A binder at this site on an SCP domain-containing protein from Lophotrochozoa has to satisfy two kinds of chemistry at once. Greasy and aromatic side chains, including leucine, isoleucine, phenylalanine and tryptophan, sit among lysines, serines and amides that need polar partners if they lose contact with water. The binder here is an antibody Fv. Every complex described is a model, and every binding outcome is a prediction drawn from those models rather than a measurement.

The target sequence: MGCCYSQIFKSKDLSAFAQKWAEHLAASNSFQHSDCMHKGDRLGENIACKWSSSGGDYSGKEACDQWYSEISKHDFKNEPRATGTGHFTQMVWKGSKEIGVGKAKTSGGKVIVVASYRPAGNLVGSYKENVNPPK

The starting antibody: VH: QVQLQESGPGLVKPSETLSLTCAVSGHSISSDDSWGWIRQPPGRGLEWIGSIMNLANTETNPSLKSRATISVDTSKNQFSLKLNSVTAADTAVYYCARGDLIRMVFDYWGQGTLVTVSS VL: DIQLTQSPSFLSASVGDRVTIICRASQGVENYLAWYQQKPGKAPKLLIYAASKLQSGVPSRFSGSGSGTEFTLTISSLQPEDFATYYCQQNHRSPLTFGQGTKVEIK

Antibody residues are marked HC for the heavy chain or LC for the light chain, and are numbered sequentially along each. Residues without either mark belong to the target.

The first variant puts aspartate in place of LC Asn91, in CDR-L3, and is predicted to bind better than the starting antibody. The asparagine hydrogen-bonds to the target's Asn29 and, through its backbone, to Lys110. Aspartate is almost the same shape, keeps both bonds and adds a salt bridge to Lys110. That extra charge pairing is the likely source of the gain, and this becomes the best design so far.

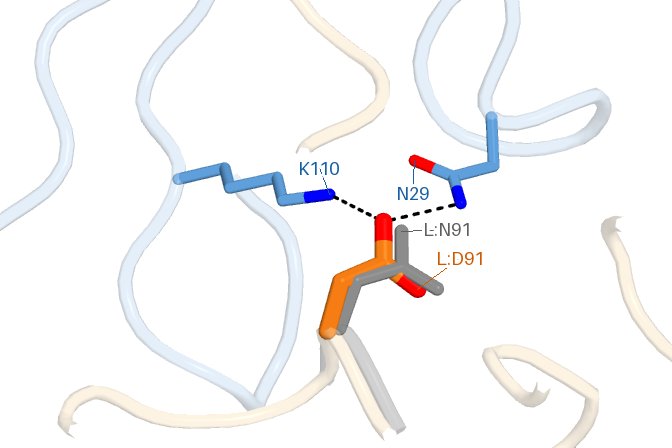
Aspartate in place of LC Asn91 beside Asn29 and Lys110, with the old side chain gray, the new one orange and target residues blue. Throughout, dashed lines are the polar contacts of just the one model drawn; a bond that most other predictions lack is treated as absent in the text.

With glutamate in place of HC Leu55 and tryptophan in place of LC Leu96, computed binding is about unchanged. HC Leu55, in CDR-H2, only grazes Lys73, and the glutamate finds no lasting partner, so an opposite charge nearby does not guarantee a salt bridge. The tryptophan in CDR-L3 rests against the target's Trp51 as the leucine does, while HC Leu101 loses touch with Cys49. Neither edit is kept.

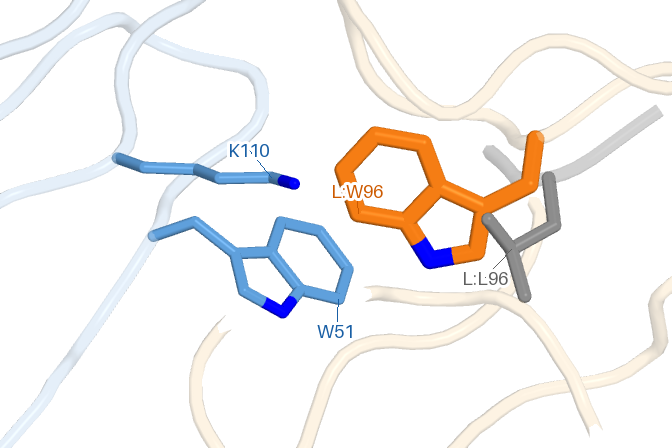
Tryptophan in place of LC Leu96, shown with the target's Trp51 and Lys110.

Proline in place of HC Leu101, together with threonine in place of LC Lys53, is predicted to stabilize the complex. The leucine in CDR-H3 lies across Phe31, Ile47, Ala48 and Cys49, whereas proline reaches only Phe31. In CDR-L2, threonine gives up the lysine's hydrogen bond to the Ser28 backbone. Elsewhere, HC Arg103 settles against Ser30 and LC His92 bonds to Ser107, while HC Ile102 leaves Asn29.

Both edited positions lose contacts, so the contacts do not readily explain the gain. Proline may stiffen the loop usefully, but neither edit is tested alone. Both enter the best design so far.

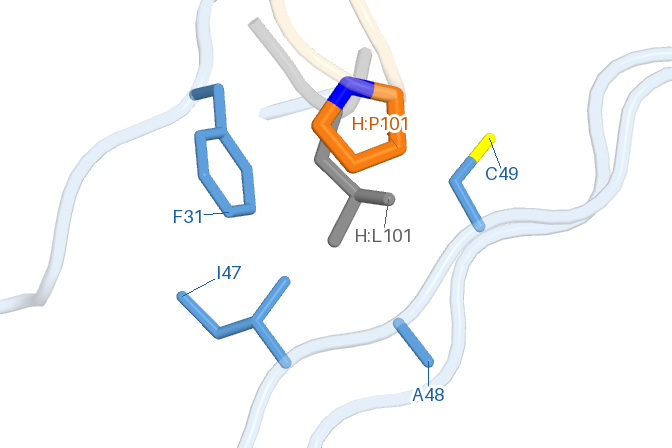
Proline in place of HC Leu101, shown with the target's Phe31, Ile47, Ala48 and Cys49.

Next come tryptophan in place of HC Ile102 and tyrosine in place of HC Arg103, and computed binding goes down sharply. The isoleucine nestles among Leu25, Ser30, Phe31, Cys49 and Ile112, with its backbone bonded to Lys110. Tryptophan keeps that bond and reaches Ala26, Asn29 and Thr106, but loses Leu25 and Ser30. The tyrosine keeps the arginine's contact with Asn29 but not with Ser30.

Beyond the edits, HC Asp32 and HC Asp100 come off Phe31, and HC Asp32 ends up near the like charge of Glu70. The two rings may be pushing the surrounding interface out of position. The pair is dropped.

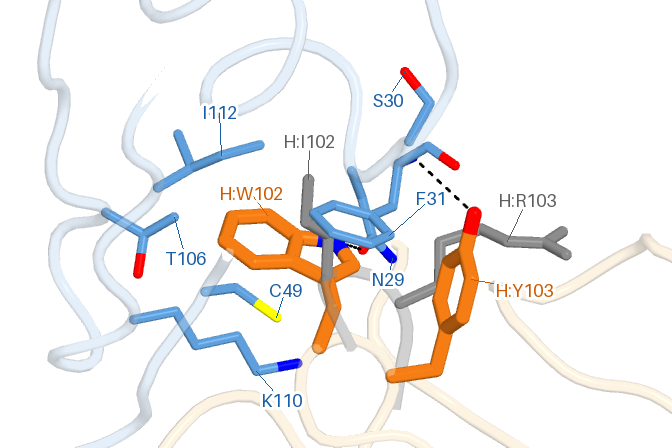
Tryptophan in place of HC Ile102 and tyrosine in place of HC Arg103, with the target's Asn29, Ser30, Phe31, Cys49, Thr106, Lys110 and Ile112.

Phenylalanine in place of LC Tyr49, a framework residue, is expected to hurt binding. The tyrosine just brushes Asn29, and phenylalanine makes no consistent contact. So small a difference hardly explains the result, though the missing hydroxyl may suit this polar edge or help support the neighboring loops. Tyrosine stays.

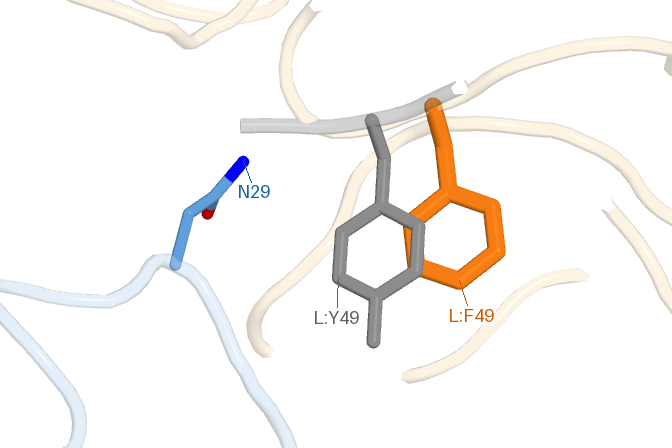
Phenylalanine in place of LC Tyr49, near the target's Asn29.

Another variant combines glutamine in place of HC Asp32, alanine in place of LC Ser94 and tyrosine in place of LC Leu96. By the model, it is far less likely to bind. Before the edits, the aspartate in CDR-H1 touches Phe31 and hydrogen-bonds to His87, the serine meets Trp51 and Ser53, and the leucine also leans on Trp51. Afterward, the model cannot place the antibody reliably, so there are no new contacts to read. Disturbing two patches together may be too much, but no single edit can be blamed, and none is kept.

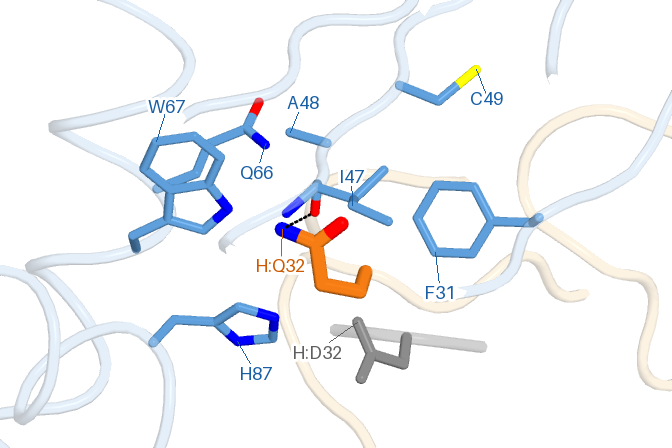
Glutamine in place of HC Asp32, with the target's Phe31, Ile47, Ala48, Cys49, Gln66, Trp67 and His87.

Aspartate in place of HC Glu59, glutamate in place of HC Pro101 and glycine in place of LC Ser94 give a variant that is predicted to bind worse. The shorter acid in CDR-H2 keeps its hydrogen bonds to Ser53 but no longer reaches Trp51. Glycine leaves only faint contact with those two residues, and HC Asn57 loses its hold on Lys50 and the Trp51 backbone.

The new glutamate at HC 101 does add contact with Ala48 and hydrogen bonds to Gln66 and the Cys49 backbone. Thinner coverage of Trp51, or the cost of partly burying a charge, may outweigh these additions. All three edits are discarded.

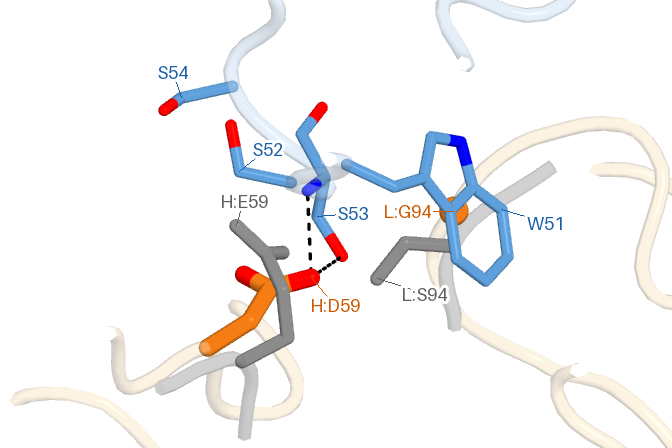
Aspartate in place of HC Glu59 and glycine in place of LC Ser94, with the target's Trp51, Ser52, Ser53 and Ser54.

Threonine in place of HC Ile102, on its own, is predicted to destabilize the complex. Threonine is branched like isoleucine, but shorter and polar. It keeps Ser30, Phe31, Cys49 and the backbone bond to Lys110, and picks up Asn29, yet it falls short of Leu25 and Ile112. Small gains and losses occur elsewhere, but the simplest inference is that this hydrophobic pocket is left underfilled. Isoleucine is retained.

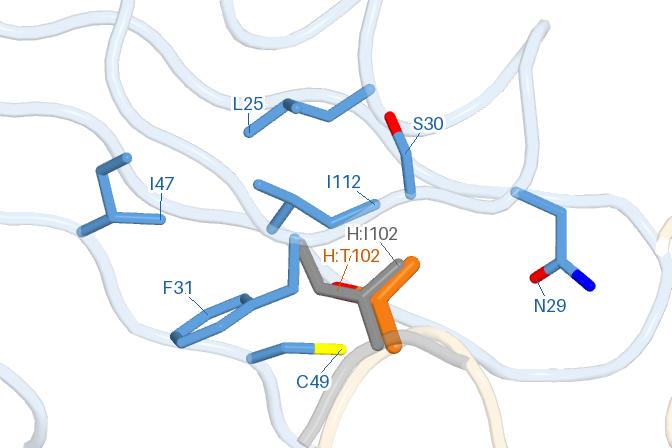
Threonine in place of HC Ile102, with the target's Leu25, Asn29, Ser30, Phe31, Ile47, Cys49 and Ile112.

With glycine in place of HC Ser31, leucine in place of HC Pro101 and leucine in place of LC Tyr32, computed binding goes up. Glycine surrenders the serine's hydrogen bond to Glu70 and only skims His87. The restored HC Leu101 again spreads from Phe31 over Ile47, Ala48 and Cys49. In CDR-L1, leucine keeps the tyrosine's contact with Asn29 but not its bond to the Ala26 backbone. CDR-H2 also shifts its contacts, with HC Asn54 gaining Ala48 and a hydrogen bond to Tyr58.

Broader nonpolar packing may repay the lost hydrogen bonds. However, the earlier move from leucine to proline also belongs to a predicted gain, so HC Leu101 cannot simply take the credit. All three edits join the best design so far.

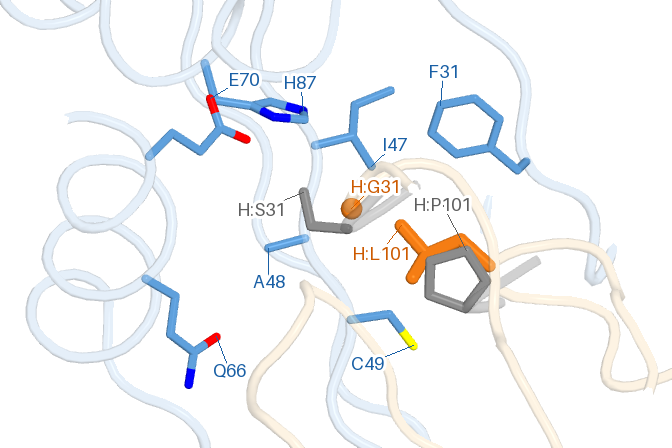
Leucine in place of HC Pro101 and glycine in place of HC Ser31, with the target's Phe31, Ile47, Ala48, Cys49, Gln66, Glu70 and His87.

Histidine in place of LC Leu32 leaves predicted binding essentially level. Both side chains rest on Asn29, and the polar ring adds no hydrogen bond to the target. HC Glu59 gains contact with Ser53 while LC His92 loses Ser107. The position appears to accept either residue, and leucine remains.

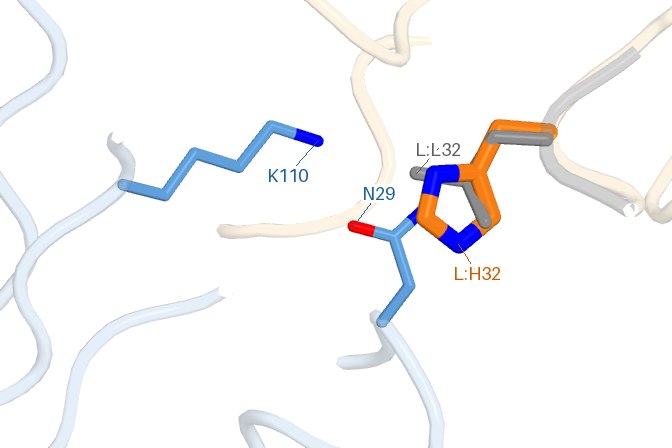
Histidine in place of LC Leu32, shown with the target's Asn29 and Lys110.

Serine in place of HC Gly31, valine in place of LC Leu32 and lysine in place of LC Thr53 are together predicted to bind much worse. Of the outgoing residues, the glycine is barely in reach of His87, the leucine touches Asn29 and the threonine has no regular partner. The variant yields no trustworthy model of the complex, so contacts cannot explain the drop. The serine and lysine both occur in the starting antibody, which casts suspicion on the short, branched valine or on the combination, without settling the matter. The edits are set aside.

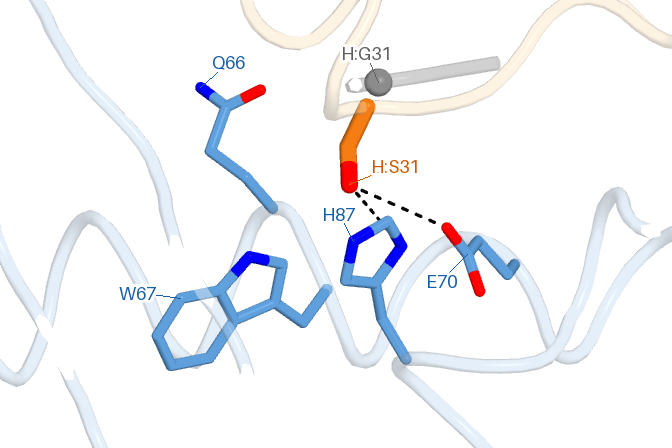
Serine in place of HC Gly31, with the target's Gln66, Trp67, Glu70 and His87.

Leucine in place of HC Ile102, paired with leucine in place of HC Met104, makes binding less likely by the model. HC Leu102 keeps the isoleucine's partners except Asn29, and HC Leu104 meets Trp51 as methionine does. Two hydrogen bonds vanish elsewhere, from HC Asn54 to the Cys49 backbone and from LC Asp91 to Asn29. The side chains are still greasy, so their altered shapes may be nudging polar neighbors out of line. Neither edit is carried forward.

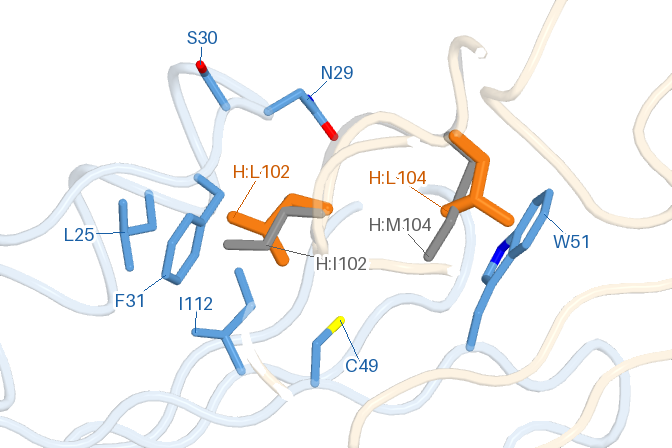
Leucine in place of both HC Ile102 and HC Met104, with the target's Leu25, Asn29, Ser30, Phe31, Cys49, Trp51 and Ile112.

Proline in place of HC Ile102 and methionine in place of LC Leu96 are expected to hurt binding badly. Proline holds Asn29, Ser30, Phe31 and the backbone bond to Lys110, but loses Leu25, Cys49 and Ile112. HC Asp100 also lets go of Phe31, while the methionine preserves contact with Trp51. A vacated pocket would agree with the threonine result, although the methionine may contribute. The best design so far is unchanged.

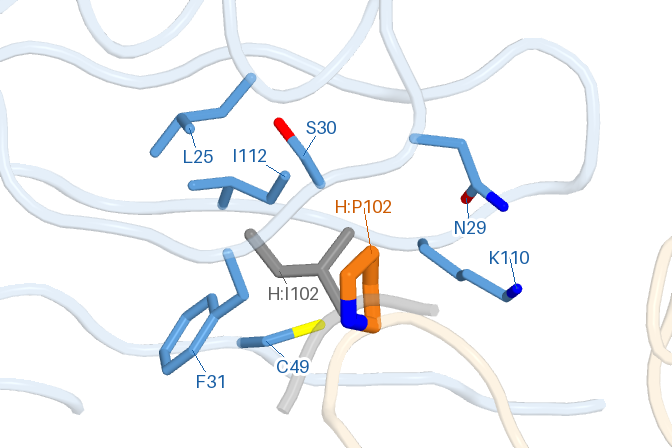
Proline in place of HC Ile102, with the target's Leu25, Asn29, Ser30, Phe31, Cys49, Lys110 and Ile112.

Arginine in place of HC Gly31 makes no clear difference to computed binding. Where glycine hardly meets the target, arginine lies against Glu70 and His87, hydrogen-bonds to Ser69 and the Gln66 backbone, and forms a salt bridge with Glu70. Meanwhile, HC Asn54 loses its bond to the Cys49 backbone. That loss, plus the cost of immobilizing and dehydrating a long charged side chain, may cancel the new interactions. Glycine stays.

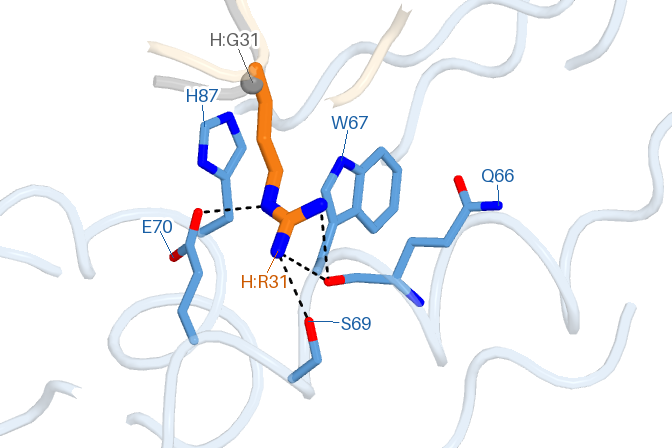
Arginine in place of HC Gly31, with the target's Gln66, Trp67, Ser69, Glu70 and His87.

The best design overall therefore has glycine in place of HC Ser31, leucine in place of LC Tyr32, threonine in place of LC Lys53 and aspartate in place of LC Asn91, with HC 101 back at its original leucine. It is predicted to bind far better than the starting antibody, and its interface is modeled with confidence.

Its sequence: VH: QVQLQESGPGLVKPSETLSLTCAVSGHSISGDDSWGWIRQPPGRGLEWIGSIMNLANTETNPSLKSRATISVDTSKNQFSLKLNSVTAADTAVYYCARGDLIRMVFDYWGQGTLVTVSS VL: DIQLTQSPSFLSASVGDRVTIICRASQGVENLLAWYQQKPGKAPKLLIYAASTLQSGVPSRFSGSGSGTEFTLTISSLQPEDFATYYCQQDHRSPLTFGQGTKVEIK

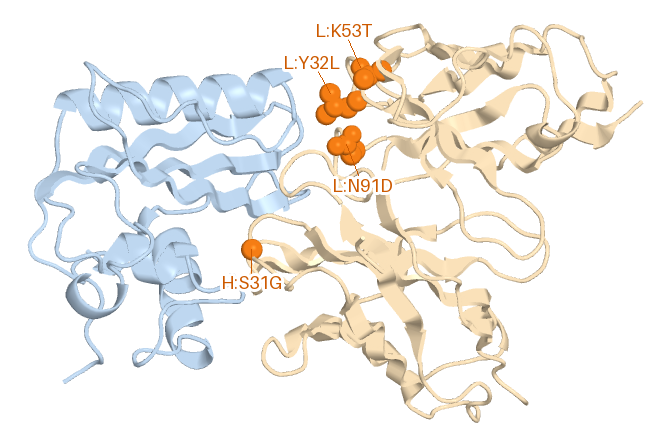
The whole final complex, with the target pale blue, the antibody pale orange and the side chains that differ from the start shown as orange spheres.

For this target, the predictions favor a closely fitted hydrophobic center in CDR-H3. HC Ile102 fills the pocket formed by Leu25, Phe31, Cys49 and Ile112, and every variant that replaces it is predicted to bind worse, though only threonine is tested alone. Beside it, HC Leu101 covers Phe31 and the strand from Ile47 to Cys49, with proline also workable. Trp51 is best kept enclosed, here by HC Trp48, HC Met53, HC Met104, LC Ser94 and LC Leu96.

Around that center, the predictions favor a short acid at LC 91 to pair with Lys110, the clearest single gain. The best design also keeps polar side chains at HC Asp32 for His87, HC Asn54 and HC Asn57 for the Cys49 backbone, Tyr58 and Gln66, and HC Glu59 for the Ser53 backbone. HC 31 accepts glycine or arginine, and LC 32 accepts leucine or histidine. The models argue against shrinking HC Ile102, crowding HC 102 and HC 103 with aromatic rings, removing the hydroxyl of LC Tyr49, and trimming several side chains around Trp51 at once.